Designing a nanobody against a DUF2642 domain-containing protein

The target is a DUF2642 domain-containing protein from Paenibacillaceae.

Target sequence: MITDEQLNEYRLSGQKVRVVRDALPENDVRGIIVAWDETHVLVRRPNRNMVKLDRNYLIQSAKDPRPSFEE

Starting nanobody: QVQLQESGGGLVQAGGSLRLSCAVSGSVSSFFGLGWYRQAPGKQREFVASILSSGRTYYRDSVKGRFTISRDNAKNTVYLQMNSLKPEDTAVYYCNAYRVSGDDEEDVSSYWGQGTQVTVSS

Computed backbone of the complex, before any changes:
């Protein structure tokens, strides 16, 4: 699970993150971190919609390679 | 309808202190996150401090150790205690709240106050 320190770094920088929900890239959520608690993060998408997502998802800089899912 | 109203801004000399207040028309404990942002002329709005429903607090590095965010649930108010103020802290300060009404991807609303001016003279 991503640390509070990393989440705060993402919020401070305003960098775009990728939240990987499953193996399908079309299910990713991209945006900026605006808030979180012990179990969830809030991500603001480019169209200004905000979503609450499980904090246990992989959260990474959008510039990083997306992880591979192998069977 | 949620309304946020900031107060406590003003003119202060460098090294001085101010306490900002944000009156919330709903219960502060019902919000996902509460915080303060600021915007100086010609700059983008930037994060200053936040307090989670758990009571945990987070700060922008440049204010850490000088600013303290807190809340008083009985008064439905969020505070920002600003000590050791510097001219670089001059900005309009905005109170911000997030409310979540659904599950993983549902309605998240953000609320902003009108802002209060803080001016720190050298």
């Amino acid at each position: 699970m991503i640390t509070d320190e990393q989440l705060n770094e993402y919020r401070l920088s305003g960098q775009k993150v990728r939240v990987v929900r499953d193996a399908l890239p079309e299910n990713d959520v991209r945006g900026i971190i605006v808030a979180w608690d012990e179990t969830h993060v809030l991500v603001r998408r480019p169209n200004r919609n905000m979503v609450k997502l499980d904090r246990n998802y992989l959260i990474q800089s959008a510039k990083d390679p997306r992880p591979s899912f192998e069977e | 309808q949620v309304q946020l109203q900031e107060s406590g801004g003003g003119l202060v000399q460098a090294g001085g202190s101010l306490r900002l207040s944000c009156a919330v028309s709903g219960s502060v404990s019902s919000f996902f996150g509460l915080g303060w942002y600021r915007q100086a002329p010609g700059k983008q709005r930037e994060f200053v401090a936040s307090i989670l429903s758990s009571g945990r607090t987070y700060y922008r590095d440049s204010v850490k150790g000088r600013f303290t965010i807190s809340r008083d649930n009985a008064k439905n108010t969020v505070y920002l205690q600003m000590n050791s103020l510097k001219p670089e802290d001059t900005a309009v300060y905005y109170c911000n709240a997030y409310r979540v009404s659904g599950d993983d991807e549902e309605d998240v609303s953000s609320y902003w106050g009108q802002g209060t001016q803080v001016t720190v003279s050298s």

Every structure and binding effect described here is predicted by computation, not measured.

1. Q: The starting nanobody has no reliable placement on the target, so its contacts are unknown. What does Y58R+D104E, in its CDR2 and CDR3 loops, do? A: Predicted affinity is lower. The variant has no reliable placement either, so contacts cannot explain the loss. The starting sequence remains the working design.

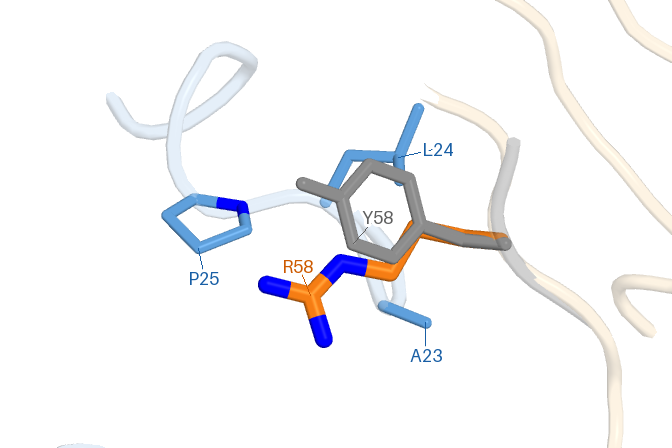
Y58R near target A23, L24 and P25, with the old binder overlaid on the new pose (old side chain gray, new orange, target residues blue). Throughout, dashed lines are the polar contacts of just the one model drawn; the text goes by what most predictions agree on, which may be fewer bonds.

2. Q: What about Y58F alone, which removes only the hydroxyl from that CDR2 tyrosine? A: Predicted binding is improved, and this becomes the working design. The nanobody now takes a defined position, with F58 against target D4, N8 and W36. A plain aromatic ring probably fits this patch better than one with a polar tip.

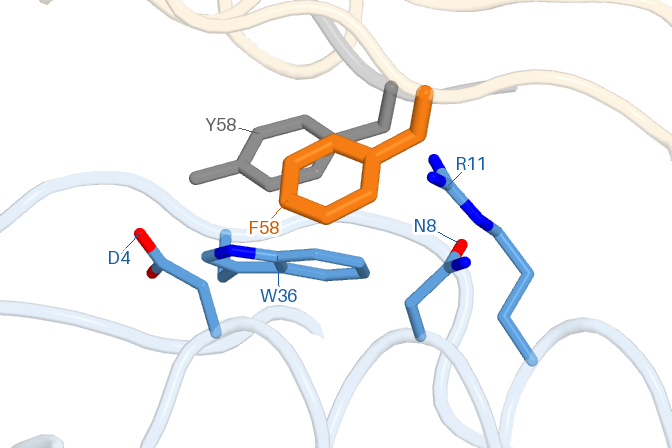
Y58F with target D4, N8, R11 and W36.

3. Q: In CDR2, S53 hydrogen-bonds to target E38, and F58 lies against target D4, N8 and W36. How does S53R+F58Y fare? A: It brings a predicted loss and is dropped. R53 forms a salt bridge with target D37. Y58 hydrogen-bonds to target D4 but leaves N8, and binder R56 loses its bridge to target E5. Given trial 2, the restored hydroxyl is the likelier cause.

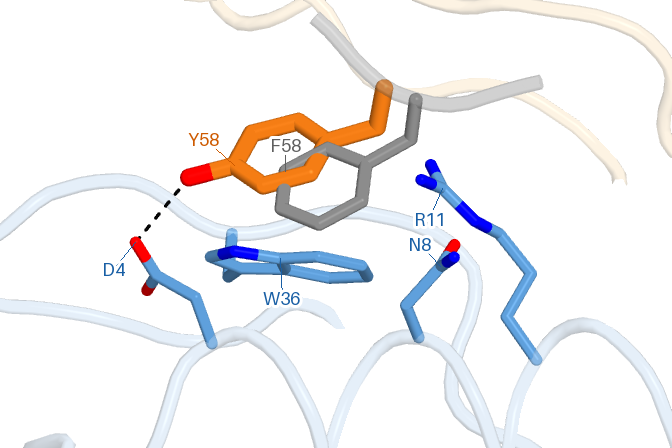
F58Y with target D4, N8, R11 and W36.

4. Q: F32 in CDR1 rests on target A35, W36, D37, H40, L42 and K52. What follows from F32L? A: Predicted affinity is much lower, so F32 stays. The model can no longer place the nanobody with confidence. Leucine is hydrophobic but smaller, and in this sequence context it may anchor the loop less well.

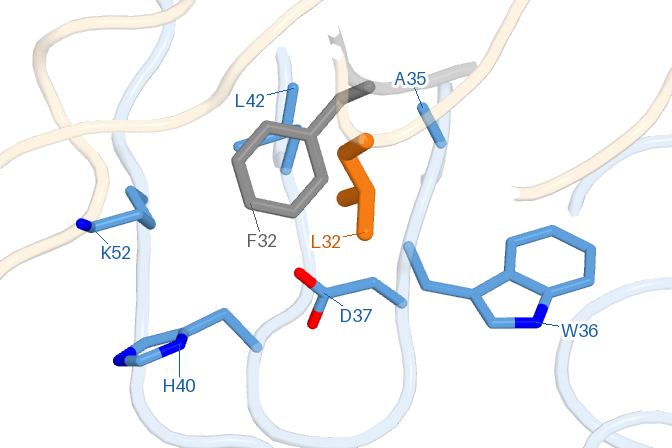
F32L, overlaid on the earlier pose, with target A35, W36, D37, H40, L42 and K52.

5. Q: Binder S53 hydrogen-bonds to target E38, while in CDR3, S109 grazes target M50 and S110 rests against it. What does S53R+S109A+S110E do? A: It gives a predicted gain, and all three replacements enter the working design. R53 forms a salt bridge with target D37, E110 forms one with target R44 while still touching M50, and A109 makes only faint contact. Binder Y98 gains a hydrogen bond to target R44, and binder E105 now meets target V51. The new charge pairs plausibly help, though no replacement is isolated.

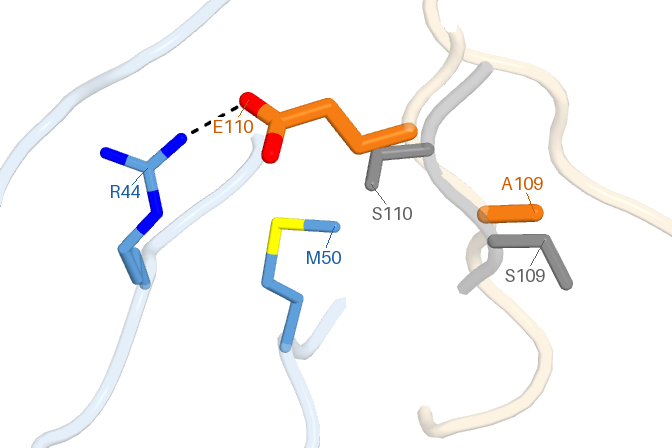
S109A+S110E with target R44 and M50.

6. Q: L52 in CDR2 leans on target W36, and binder E110 contacts target R44 and M50. What happens with L52W+E110I? A: Predicted binding is sharply reduced, and neither replacement is kept. No dependable pose emerges. Tryptophan may be too bulky beside target W36, and isoleucine cannot form a salt bridge; either or both could be responsible.

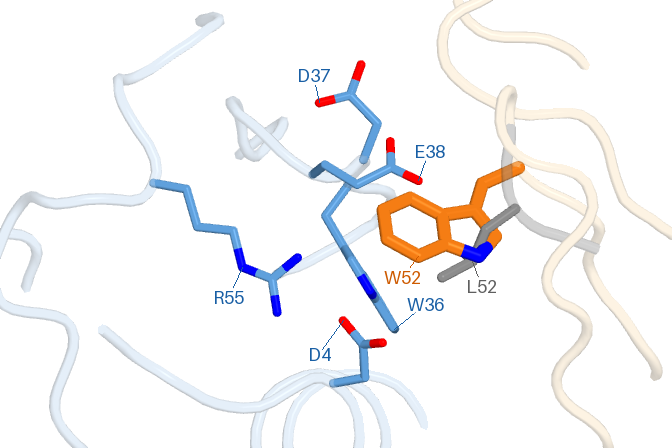
L52W with target D4, W36, D37, E38 and R55.

7. Q: R56 in CDR2 pairs with target D4 and E5. Y98 in CDR3 covers target V34, A35, L42 and M50 and hydrogen-bonds to R44. What is the effect of R56K+Y98F? A: Predicted binding is essentially unchanged, and the working design stands. K56 keeps both salt bridges, and F98 covers the same patch without the hydrogen bond. Binder V108 loses touch with target V51. The positive charge and the ring appear to matter more than the exact residues supplying them.

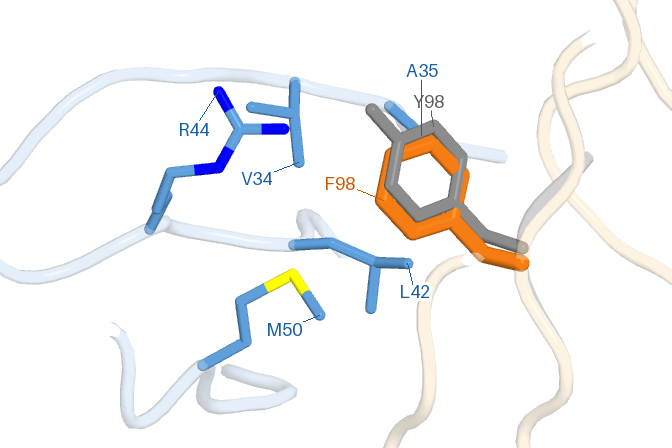
Y98F with target V34, A35, L42, R44 and M50.

8. Q: In CDR3, E106 pairs with target R45, and E110 pairs with target R44 beside M50. How does E106D+E110V compare? A: The variant is less likely to bind, by the model, and is set aside. D106 only brushes target M50 and V51, while V110 retains the M50 contact. Both salt bridges vanish, as do the links from binder Y98 to target R44 and binder E105 to target V51, although binder S54 gains a hydrogen bond to target E38. Aspartate may be too short to reach its partner, and valine has no charge to offer.

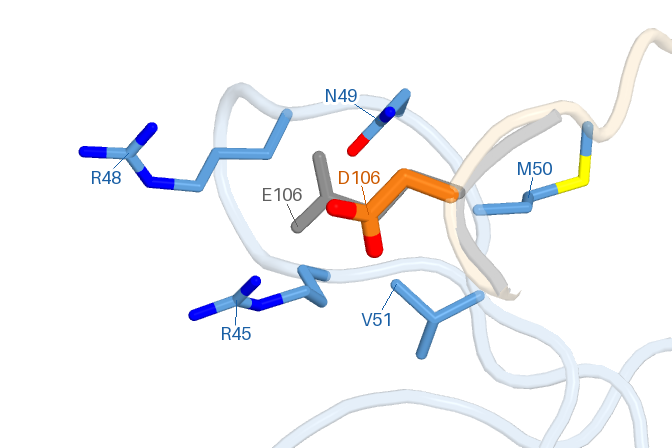
E106D with target R45, R48, N49, M50 and V51.

9. Q: Binder F32 and L52 both touch target W36, and binder Y98 covers the neighboring patch around target L42 and M50. What does F32L+L52N+Y98L do? A: The predicted loss is large, and nothing is carried forward. The nanobody has no reliable placement. Removing two rings and making position 52 polar probably weakens the hydrophobic center, but the effects cannot be separated.

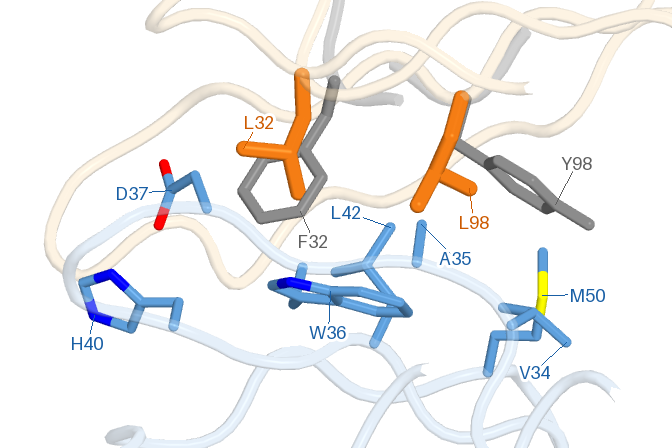
F32L+Y98L, overlaid on the earlier pose, with target V34, A35, W36, D37, H40, L42 and M50.

10. Q: With binder L52 on target W36 and binder E110 bridging to target R44, what comes of L52Y+E110Y? A: Predicted affinity is far lower, so the working design stays. The model finds no convincing pose. As in trial 6, a large ring at 52 accompanies a lost charge at 110, leaving crowding and the missing salt bridge as possible causes.

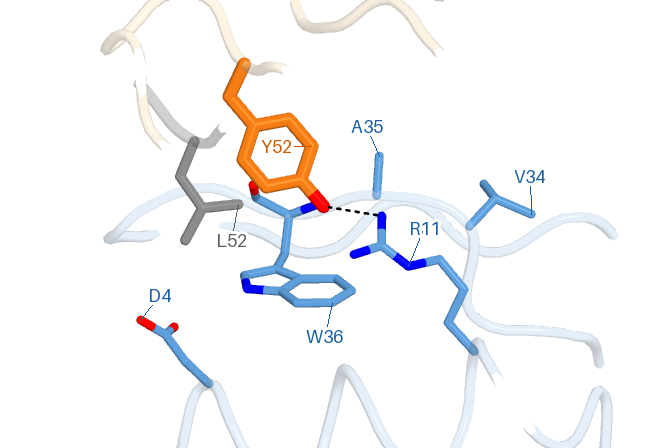
L52Y with target D4, R11, V34, A35 and W36.

11. Q: G33 in CDR1 just reaches target A35, and binder R56 pairs with target D4 and E5. What about G33S+R56E? A: Predicted binding is reduced, and the pair is dropped. S33 makes the same faint contact, while E56 puts a negative charge near target D4. Packing against target V51 shifts from binder E105 to E106. Trading salt bridges for repulsion is the likely cost, though G33S may contribute.

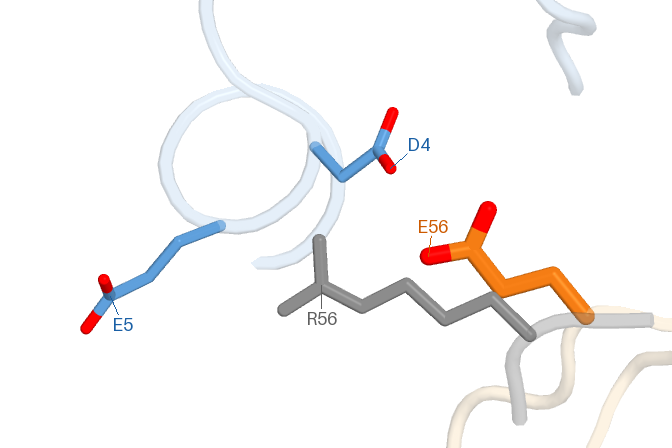
R56E with target D4 and E5.

12. Q: Binder Y98 spans target V34, A35, L42 and M50 and hydrogen-bonds to R44. What does Y98I do on its own? A: It causes a large predicted loss, so Y98 stays. I98 still touches target V34, L42 and M50 but loses A35 and R44, and binder E105 slips off target V51. Since phenylalanine is tolerated in trial 7, the broad, flat ring is probably what is missed.

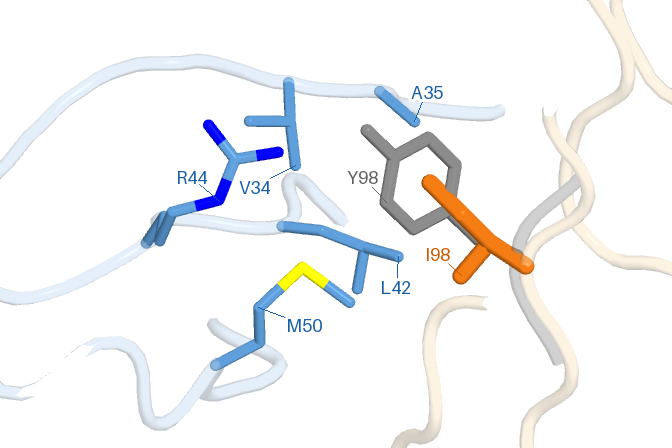
Y98I with target V34, A35, L42, R44 and M50.

13. Q: S54 in CDR2 touches target E38, and binder E106 pairs with target R45. How does S54G+E106K turn out? A: By the model, this variant is less likely to bind, and it is not kept. G54 makes no consistent contact, and K106 only skims target M50 and V51. Binder Y98 loses its hydrogen bond to target R44, and binder E105 its contact with target V51. Lysine seems ill suited to this arginine-rich stretch, although glycine may also loosen CDR2.

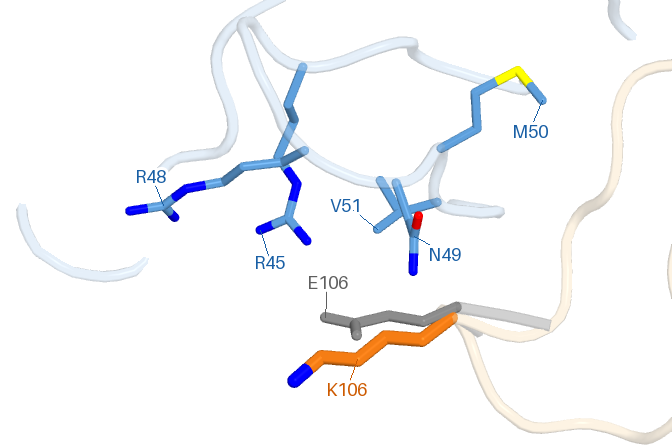
E106K with target R45, R48, N49, M50 and V51.

14. Q: Binder F58 rests on target D4 and N8. E105 in CDR3 pairs with target R21, touches V51 and makes a backbone hydrogen bond with K52. What does F58H+E105V bring? A: Predicted affinity is lower, and the working design stands. H58 touches target D4, N8 and W36, while V105 keeps only the backbone bond. Binder S54, Y59 and R60 gain contacts with target E38, N8 and L12, respectively, but binder R56 loses target E5 and binder Y98 loses target R44. The lost charge pairs may outweigh the additions, though neither replacement is tested alone.

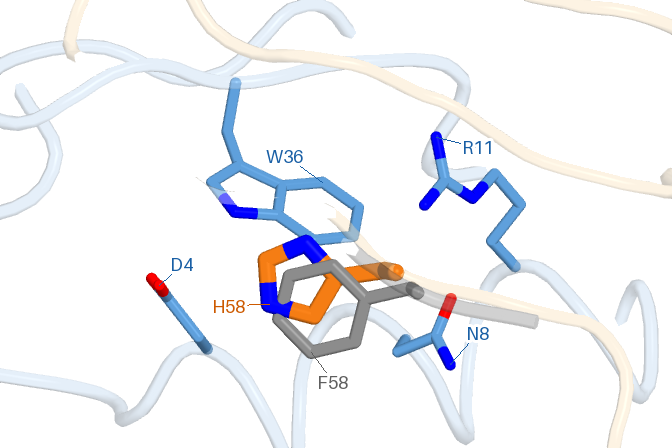
F58H with target D4, N8, R11 and W36.

15. Q: Binder F32 and L52 meet at target W36, and binder R56 pairs with target D4 and E5. What results from F32L+L52D+R56E? A: Predicted binding is greatly reduced, and all three are discarded. No trustworthy pose remains. New negative charges facing a tryptophan and an acidic helix are plausibly unfavorable, and the part played by F32L is unclear.

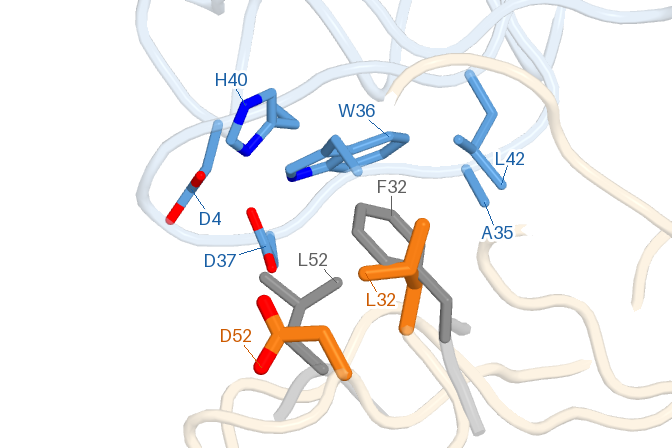
F32L+L52D, overlaid on the earlier pose, with target D4, A35, W36, D37, H40 and L42.

16. Q: In CDR1, F31 has no lasting target contact, while F32 lies on target A35, W36, D37, H40 and L42. What does F31I+F32L do? A: Predicted affinity is higher, and the pair joins the working design. I31 still makes no consistent contact, and L32 keeps the same partners except target H40, so contacts do not explain the gain. I31 may help the loop accommodate leucine. However, the replacements from trial 5 are also present now, so the contrast with trial 4 cannot be credited to F31I alone.

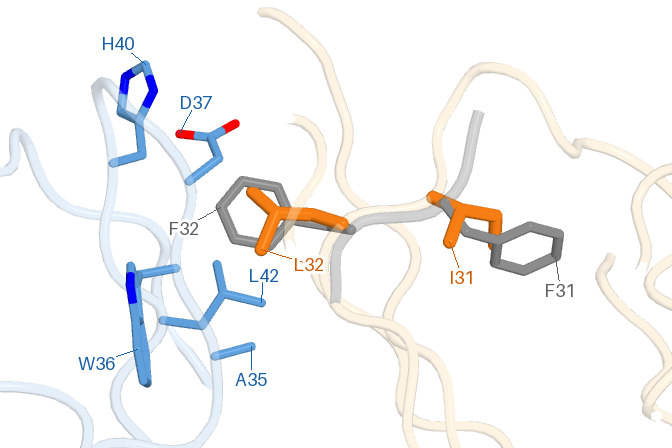
F31I+F32L with target A35, W36, D37, H40 and L42.

The best design overall comes from trial 16 and carries F31I+F32L+S53R+Y58F+S109A+S110E. Its predicted binding is greatly improved over the start, and its interface is modelled with moderate confidence.

Final nanobody: QVQLQESGGGLVQAGGSLRLSCAVSGSVSSILGLGWYRQAPGKQREFVASILRSGRTFYRDSVKGRFTISRDNAKNTVYLQMNSLKPEDTAVYYCNAYRVSGDDEEDVAEYWGQGTQVTVSS

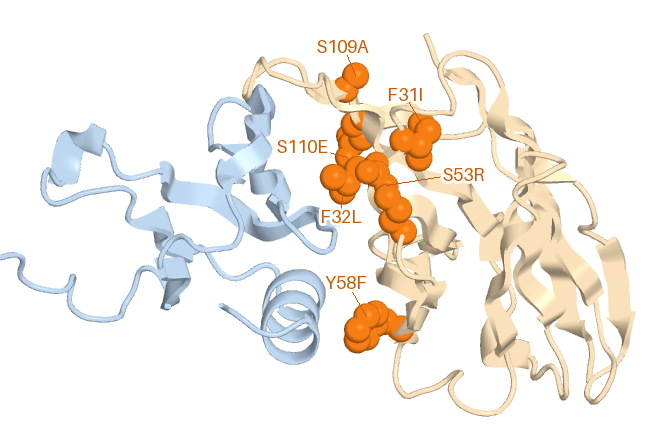
The whole final complex, with the target pale blue, the binder pale orange and side chains that differ from the start as orange spheres.

The predictions favor a hydrophobic center flanked by complementary charges. Over target V34, A35, W36, L42 and M50, they favor an aromatic ring at binder position 98, leucine at 52 and a hydrophobic residue at 32, where leucine succeeds only in the design that also has I31. Phenylalanine is the preferred residue tried at binder position 58, against target D4 and N8. Binder F47, V100 and V108 add packing, and binder S50, S101 and G102 add hydrogen bonds, though none of these is varied.

Around that center, the predictions favor positive CDR2 side chains: arginine or lysine at 56 for target D4 and E5, and arginine at 53 for target D37. In CDR3, they favor glutamates at 105, 106 and 110, facing target R21, R45 and R44, respectively. They disfavor losing the ring at 98. On the less direct evidence of combined replacements, they also disfavor bulky or polar residues at 52, a shorter acid at 106, and removing or reversing the paired charges.